User: The target is the YqaJ viral recombinase domain-containing protein from Comamonas serinivorans.

Target sequence: MARPRLKSEILSEGAKAFCREIAGQIAYGYQPSVTSKYLEKGLALEDEAIALYNHVFFTDLAKNTARRENTWLSGECDLYDGQRIRDIKTAWSLATFPKTSDDVHCTEYEWQMRAYMQLWDCDEAEVCYCLLDTPDDLIGHEDEAMHIVSEIPAHMRITSKLYRRDPQLERLMVEKIEAGWECIARELKQIEADHPA

Starting binder: MISFSPSSDSSSEDKSVIAFALAMLLSIDEEEDEEAEEYIIKLGSLLYAALRNGEDISALFDAKSDLLDDFRKTGDSSPIEDFLDSISRSR

A model of the two together, with the target as the first chain:
Amino acid sequence: MARPRLKSEILSEGAKAFCREIAGQIAYGYQPSVTSKYLEKGLALEDEAIALYNHVFFTDLAKNTARRENTWLSGECDLYDGQRIRDIKTAWSLATFPKTSDDVHCTEYEWQMRAYMQLWDCDEAEVCYCLLDTPDDLIGHEDEAMHIVSEIPAHMRITSKLYRRDPQLERLMVEKIEAGWECIARELKQIEADHPA
Amino acid sequence: MISFSPSSDSSSEDKSVIAFALAMLLSIDEEEDEEAEEYIIKLGSLLYAALRNGEDISALFDAKSDLLDDFRKTGDSSPIEDFLDSISRSR
């Protein structure tokens, strides 16, 4: 059952719960150590994914290293050619690889792309899923047919979704950023008040 | 006493933290599946801590999003639970 958002509320109850979790982490200092086979494939194959994209689309894009910021946002996009932001994803397997542009859509990626479009003052952003062979040591017990995919033609191993800039969504984005920060700050003050020195 | 106020200089790390939180807030607001929403909150919470420690979380964010999308399509929570176990070493 989805948690309802009150008509006048900028943040849903779930979003407020997330802000409370963030405030708790700030106050108490959590430090996770992270490793995952899904992460390892993406890190290991980033250059190969960019090369696949360049091959299929006849581009010569290189990884962007510039970071930009404004009042609300800071970030570093994967690829930027002066006209379009591109974010390169490596699919885990053939089974998880999106087959159509609509299958690429993900709420998290859409808002990430809209943040990048604002930061780069860029009208277009593209999320690109690349399908590549999984390194043997990461396949584990999974079906090799889902992980050894290089016999599939290159043009069928990229699926992408294009997002176009929308000023109304950007205003909503800024409103939620400000509300989220205020929510975190309120929770931090409450934690401090409940634990006086 | 832990300082709860962000720097007035608004470092790039502080703004990256806010941009990450925004992506998670918007995703939570649009999520209709309560179980997926709880996963979004748990994953975002752990990734935020990694970001605060100066880790590059871009690949973690992508892996999290792929795992959530797969869960939404299949209903199988095992890959997400395995991922959560792998990133919760400081708990």
């Amino acid at each position: 059952m989805a948690r309802p958002r009150l008509k006048s509320e900028i943040l849903s109850e779930g979003a407020k719960a997330f802000c409370r979790e963030i405030a708790g982490q700030i106050a108490y200092g959590y430090q996770p150590s992270v490793t995952s086979k899904y992460l390892e494939k993406g890190l290991a194959l980033e250059d190969e994914a960019i090369a696949l994209y360049n091959h299929v689309f006849f581009t010569d894009l290189a990884k962007n290293t510039a970071r930009r910021e404004n009042t609300w946002l800071s970030g570093e996009c994967d690829l930027y050619d002066g006209q379009r932001i591109r974010d390169i994803k490596t699919a885990w397997s053939l089974a998880t690889f999106p087959k159509t542009s609509d299958d690429v859509h993900c709420t998290e990626y859409e808002w990430q792309m809209r943040a990048y479009m604002q930061l780069w003052d860029c009208d277009e952003a593209e999320v690109c899923y690349c399908l590549l062979d999984t390194p043997d040591d990461l396949i584990g017990h999974e079906d090799e047919a889902m992980h050894i995919v290089s016999e599939i033609p290159a043009h069928m191993r990229i699926t992408s979704k294009l997002y176009r800039r929308d000023p109304q969504l950007e205003r909503l984005m800024v409103e939620k950023i400000e509300a989220g920060w205020e929510c975190i700050a309120r929770e931090l003050k409450q934690i401090e008040a409940d634990h006086p020195a | 006493m832990i300082s709860f106020s962000p720097s007035s200089d608004s470092s790039s790390e502080d703004k990256s933290v806010i941009a990450f939180a925004l992506a998670m807030l918007l995703s939570i607001d649009e999520e209709e599946d309560e179980e997926a929403e709880e996963y979004i909150i748990k994953l975002g919470s752990l990734l935020y801590a990694a970001l605060r420690n100066g880790e590059d979380i871009s690949a973690l964010f992508d892996a999290k999003s792929d795992l959530l999308d797969d869960f939404r399509k299949t209903g199988d929570s095992s890959p997400i639970e395995d991922f959560l176990d792998s990133i919760s070493r400081s708990r």

Expert: All structures and binding outcomes here are computed, and none has been measured.

User: The first round makes Leu67Arg and Ile87Phe in the binder. What happens?

Expert: The pair is predicted to be neutral, so the starting design stays. Arg67 hydrogen-bonds to the target's Tyr38, where leucine had no lasting contact, while Phe87 rests against the target's Val34 just as isoleucine did.

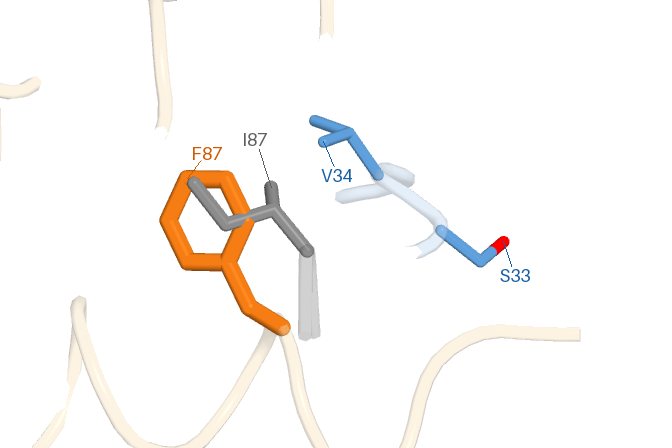
Ile87Phe near target Ser33 and Val34, with the old side chain gray, the new one orange and target residues blue. In every panel, a dashed line is a polar contact in that particular model; some don't hold up in repeat predictions, and the text doesn't count them.

User: What about Leu46Ile, in the binder's second helix?

Expert: Predicted affinity rises, making this the best design so far. Leucine only grazed the target's Pro32, and isoleucine grazes both Pro32 and Val34. Elsewhere, binder Ala19 meets target Leu73, and binder Ser45 meets target Glu21. The new branching may adjust how the helix sits, but such light contacts don't fully explain the gain.

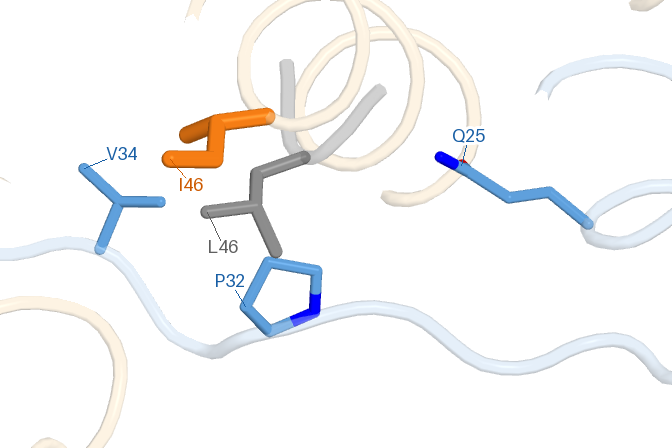
Leu46Ile with target Gln25, Pro32 and Val34.

User: And Leu25Ile together with Ile41Val?

Expert: This design scores below the best so far and is dropped. Leu25, in the first helix, lay against the target's Ala15, Phe18 and Cys19, and Ile41, in the second, against Gly14 and Phe18. The variant cannot be placed reliably on the target. Reshaping one side chain and shortening the other may loosen the fit around Phe18, though neither can be blamed alone.

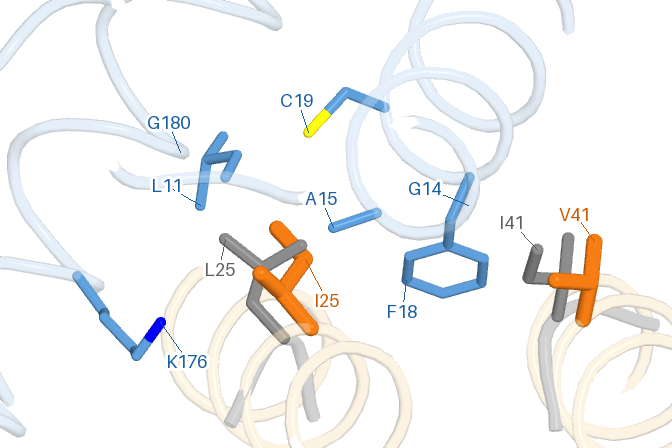
Leu25Ile and Ile41Val with target Gly14, Ala15, Phe18 and Cys19.

User: How do Ser5Phe and Ala19Val fare?

Expert: They bring a predicted gain, and both are carried forward. Loop position 5 has no stable target contact before or after. In the first helix, Ala19 touched the target's Leu73, whereas Val19 nestles against Gln112, Ala115 and Tyr116 and forms a backbone hydrogen bond with Ser74. Valine's extra nonpolar bulk plausibly fills that space better, although the substitutions aren't separated here.

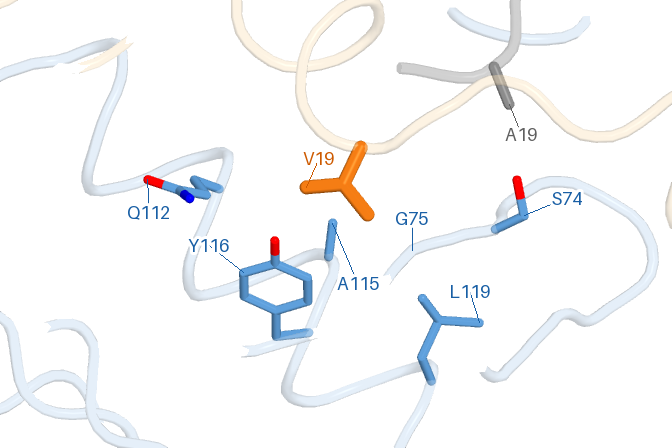
Ala19Val with target Ser74, Gln112, Ala115 and Tyr116, the old binder overlaid on the new pose.

User: What comes of Asp29Glu, Ile41Tyr and Ala59Trp?

Expert: Predicted affinity falls sharply, and all three are discarded. Asp29 formed salt bridges with the target's Arg5 and Lys176 and a hydrogen bond with Ser12. Ile41 sat against target Gly14, and Ala59 against Leu39, Gly42 and Leu43. No trustworthy pose emerges for the variant. A longer acid could upset the polar network, and either aromatic ring could crowd the target, but the cause is unresolved.

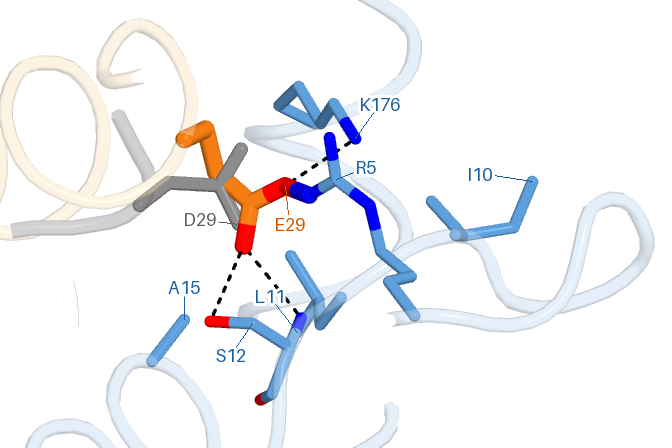
Asp29Glu with target Arg5, Ser12 and Lys176.

User: Next come Gly44Ala and Asp66Glu.

Expert: The binder is predicted to bind more tightly, and keeps both. Glycine hardly reached the target's Phe18, while alanine's methyl group rests on it and may also steady the second helix. In the third helix, Glu66 retains aspartate's hydrogen bond to target Tyr129 but loses the one to Tyr109. The contacts point toward Ala44, without isolating it.

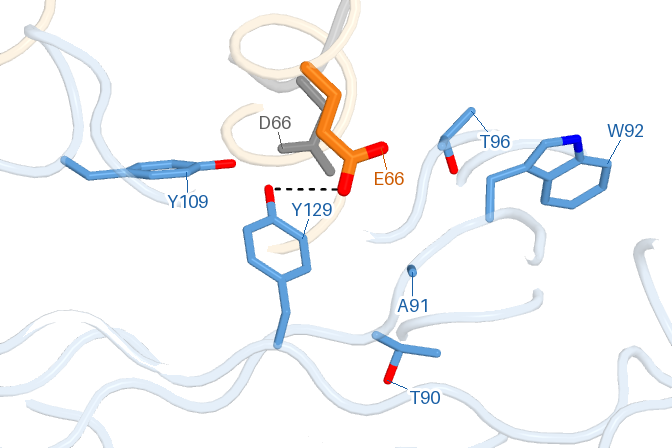
Asp66Glu with target Trp92, Thr96, Tyr109 and Tyr129.

User: What do Leu25Phe, Ala50His and Ser58Lys do?

Expert: Together they are predicted to be beneficial, and all join the best design so far. Phe25 keeps leucine's contacts with the target's Ala15 and Phe18 and extends to Leu11, Cys19, Lys176 and Gly180. Ser58 merely brushed target Asp78, whereas Lys58 forms salt bridges with Asp78 and Asp87 and a hydrogen bond to the Ile88 backbone, despite the like charge of nearby Lys89. His50 gives up alanine's contact with target Val34. A fuller pocket and complementary charge are both plausible contributors.

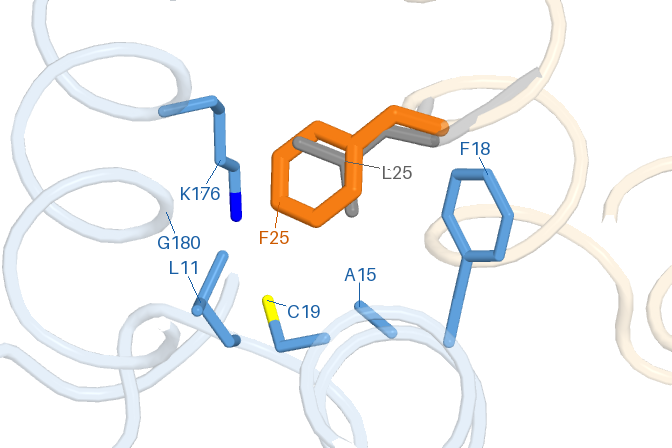
Leu25Phe with target Leu11, Ala15, Phe18, Cys19, Lys176 and Gly180.

User: And Ile18Asn with Arg89Tyr?

Expert: This pair scores above the best design so far and is retained. Loop position 18 only skims the target's Ser74 with either residue. Arg89 had no persistent contact, but Tyr89 lies against target Tyr30 and Pro32, surfaces well suited to an aromatic ring. Binder Ser88 and Ser90 also gain hydrogen bonds to target Ser33 and Gln31, so tyrosine may help the two strands pair.

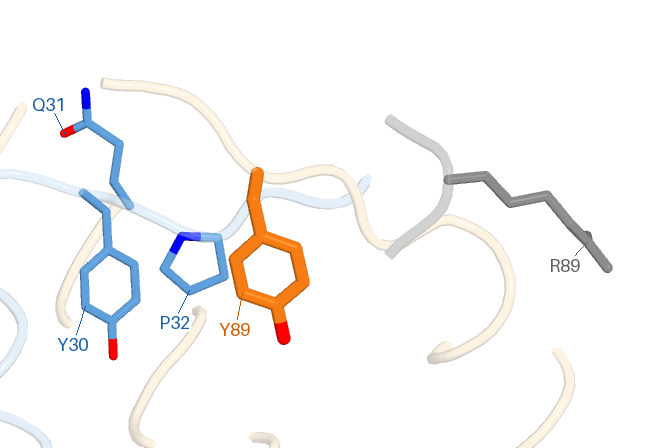
Arg89Tyr with target Tyr30, Gln31 and Pro32, the old binder overlaid on the new pose.

User: What happens with Lys15Ser and Ser16Gly?

Expert: Predicted affinity holds about level, and neither is kept. Ser15 loses lysine's close contact and backbone hydrogen bond with the target's Trp181. Gly16 replaces serine's hydrogen bonds to target Glu69 and Ser74 with a backbone bond to Ser74. These loop side chains seem to contribute little.

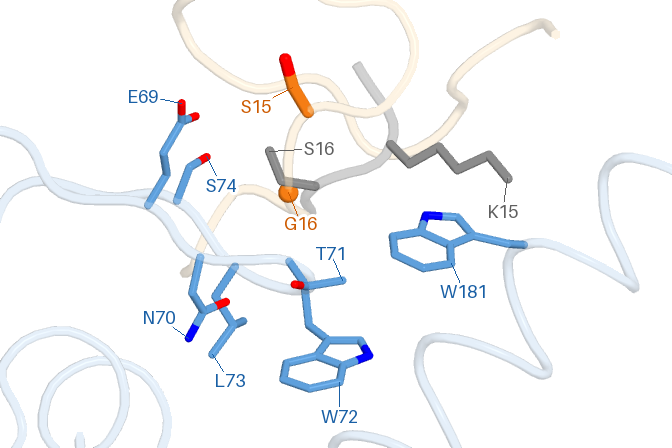
Lys15Ser and Ser16Gly with target Glu69, Leu73, Ser74 and Trp181.

User: How about Ser45Leu and Tyr48Asn?

Expert: There is no clear predicted gain or loss, so both are set aside. Ser45 touched the target's Glu21 and made a backbone hydrogen bond to Gln25. Leucine loses that bond but adds contacts with Phe18 and Ile22. Asn48 still meets target Ile22, as tyrosine did, so the ring may be dispensable, unless the effects cancel.

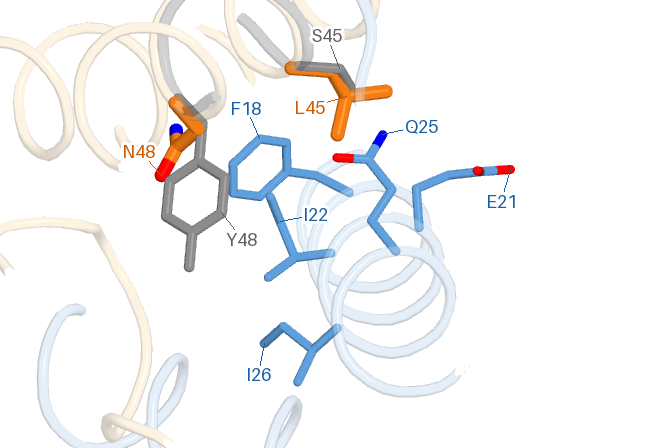
Ser45Leu and Tyr48Asn with target Phe18, Glu21, Ile22 and Gln25.

User: What if Ser16Gly is paired with Asn53Arg?

Expert: The result scores about the same, and the best design so far stands. Gly16 again bonds to the target's Ser74 through its backbone. Arg53 preserves asparagine's hydrogen bond to target Gln31 and adds one to the Pro32 backbone, perhaps too exposed to water to matter.

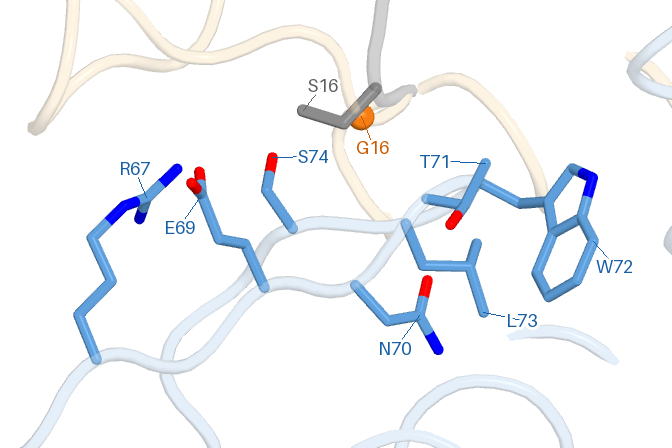
Ser16Gly with target Glu69, Leu73 and Ser74.

User: And Phe5Ser alone, restoring the original residue?

Expert: The reversal is predicted to be neutral, and Phe5 stays. By now the ring rests on the target's Ile22 and Ile184, while serine only brushes Trp181. Losing those contacts costs little, which suggests that Val19 supplied the earlier predicted gain, although the surrounding design has since changed.

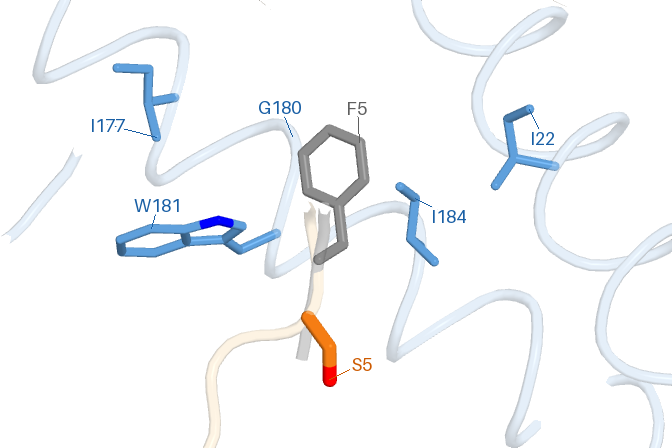
Phe5Ser with target Ile22, Trp181 and Ile184.

User: What about Asn53Arg with Ser88Lys?

Expert: Predicted binding is essentially unchanged, and neither is adopted. Arg53 again adds a bond to the target's Pro32 backbone. Lys88 loses serine's side-chain hydrogen bond to target Ser33 but keeps the backbone one, suggesting that strand pairing matters more here than the side chain.

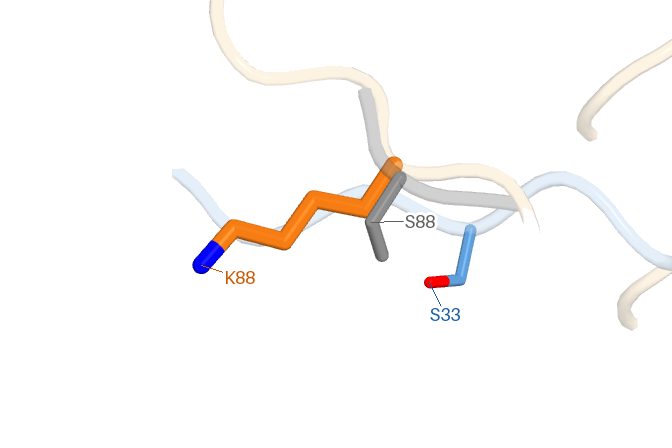
Ser88Lys with target Ser33.

User: And Ser45Leu with Ser88Lys?

Expert: This combination also leaves predicted affinity where it was, and is not carried forward. Leu45 again trades the bond to target Gln25 for contacts with Phe18 and Ile22. Lys88 keeps its backbone pairing with target Ser33 and touches Thr35. Both positions appear tolerant.

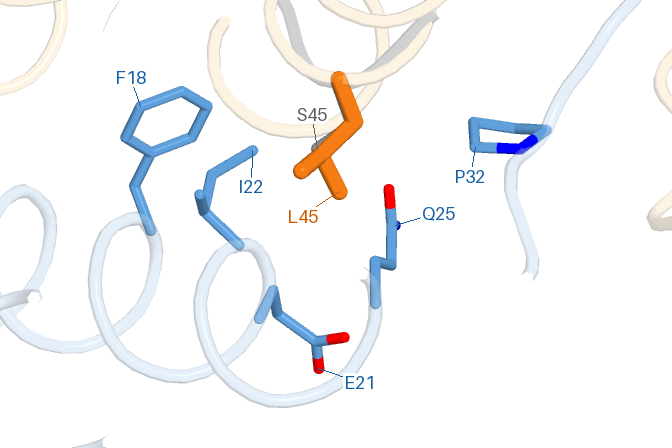
Ser45Leu with target Phe18, Glu21, Ile22 and Gln25.

User: How do Leu60Met and Pro79Trp turn out?

Expert: They score level with the best design so far, which stays. Met60 meets the target's Leu39 as leucine did. Pro79, in the fourth helix, scarcely reached target Tyr38, whereas tryptophan lies against Tyr38, Trp92 and Thr96. Binder Leu67 loses its own contact with Tyr38, possibly offsetting the added surface.

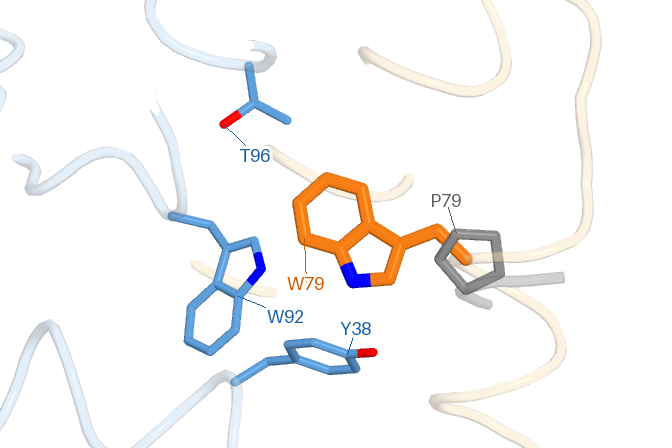
Pro79Trp with target Tyr38, Trp92 and Thr96.

User: Which design is best overall?

Expert: The one completed by Ile18Asn and Arg89Tyr, which also carries Ser5Phe, Ala19Val, Leu25Phe, Gly44Ala, Leu46Ile, Ala50His, Ser58Lys and Asp66Glu. It is predicted to bind far more tightly than the starting design, with a confidently modelled interface.

Final binder: MISFFPSSDSSSEDKSVNVFALAMFLSIDEEEDEEAEEYIIKLASILYAHLRNGEDIKALFDAKSELLDDFRKTGDSSPIEDFLDSISYSR

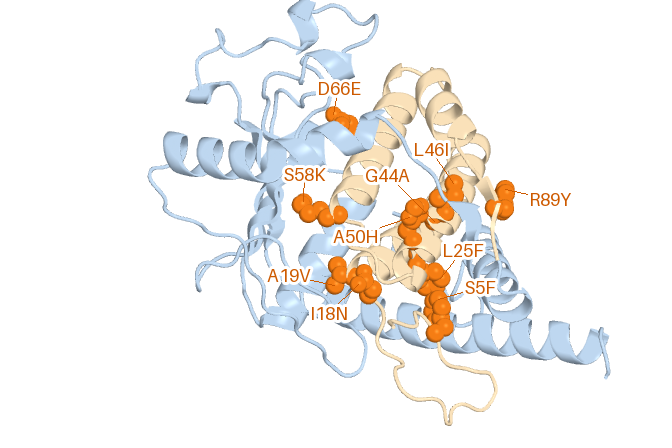
The whole final complex, with the target pale blue, the binder pale orange and side chains that differ from the start as orange spheres.

User: What does this target want from a binder?

Expert: The predictions favor nonpolar side chains fitted to each site: valine at binder position 19 against target Ala115 and Tyr116, phenylalanine at 25 between target Phe18 and Lys176, alanine at 44 on target Phe18, and isoleucine at 46 beside target Pro32 and Val34.

They also favor complementary charges, with binder Asp29 facing target Arg5 and Lys176, and binder Lys58 facing target Asp78 and Asp87. Binder residues 88 to 90 pair with the target's strand from Gln31 to Ser33, with Tyr89 covering Tyr30 and Pro32. Most retained substitutions arrived in groups, so individual credit remains an inference.

The combinations to avoid are Leu25Ile with Ile41Val and, above all, Asp29Glu with Ile41Tyr and Ala59Trp. That argues for keeping the binder's Asp29, Ile41 and small Ala59. Extra contacts from binder positions 45, 53, 67 and 79 bring no predicted gain in the combinations tried.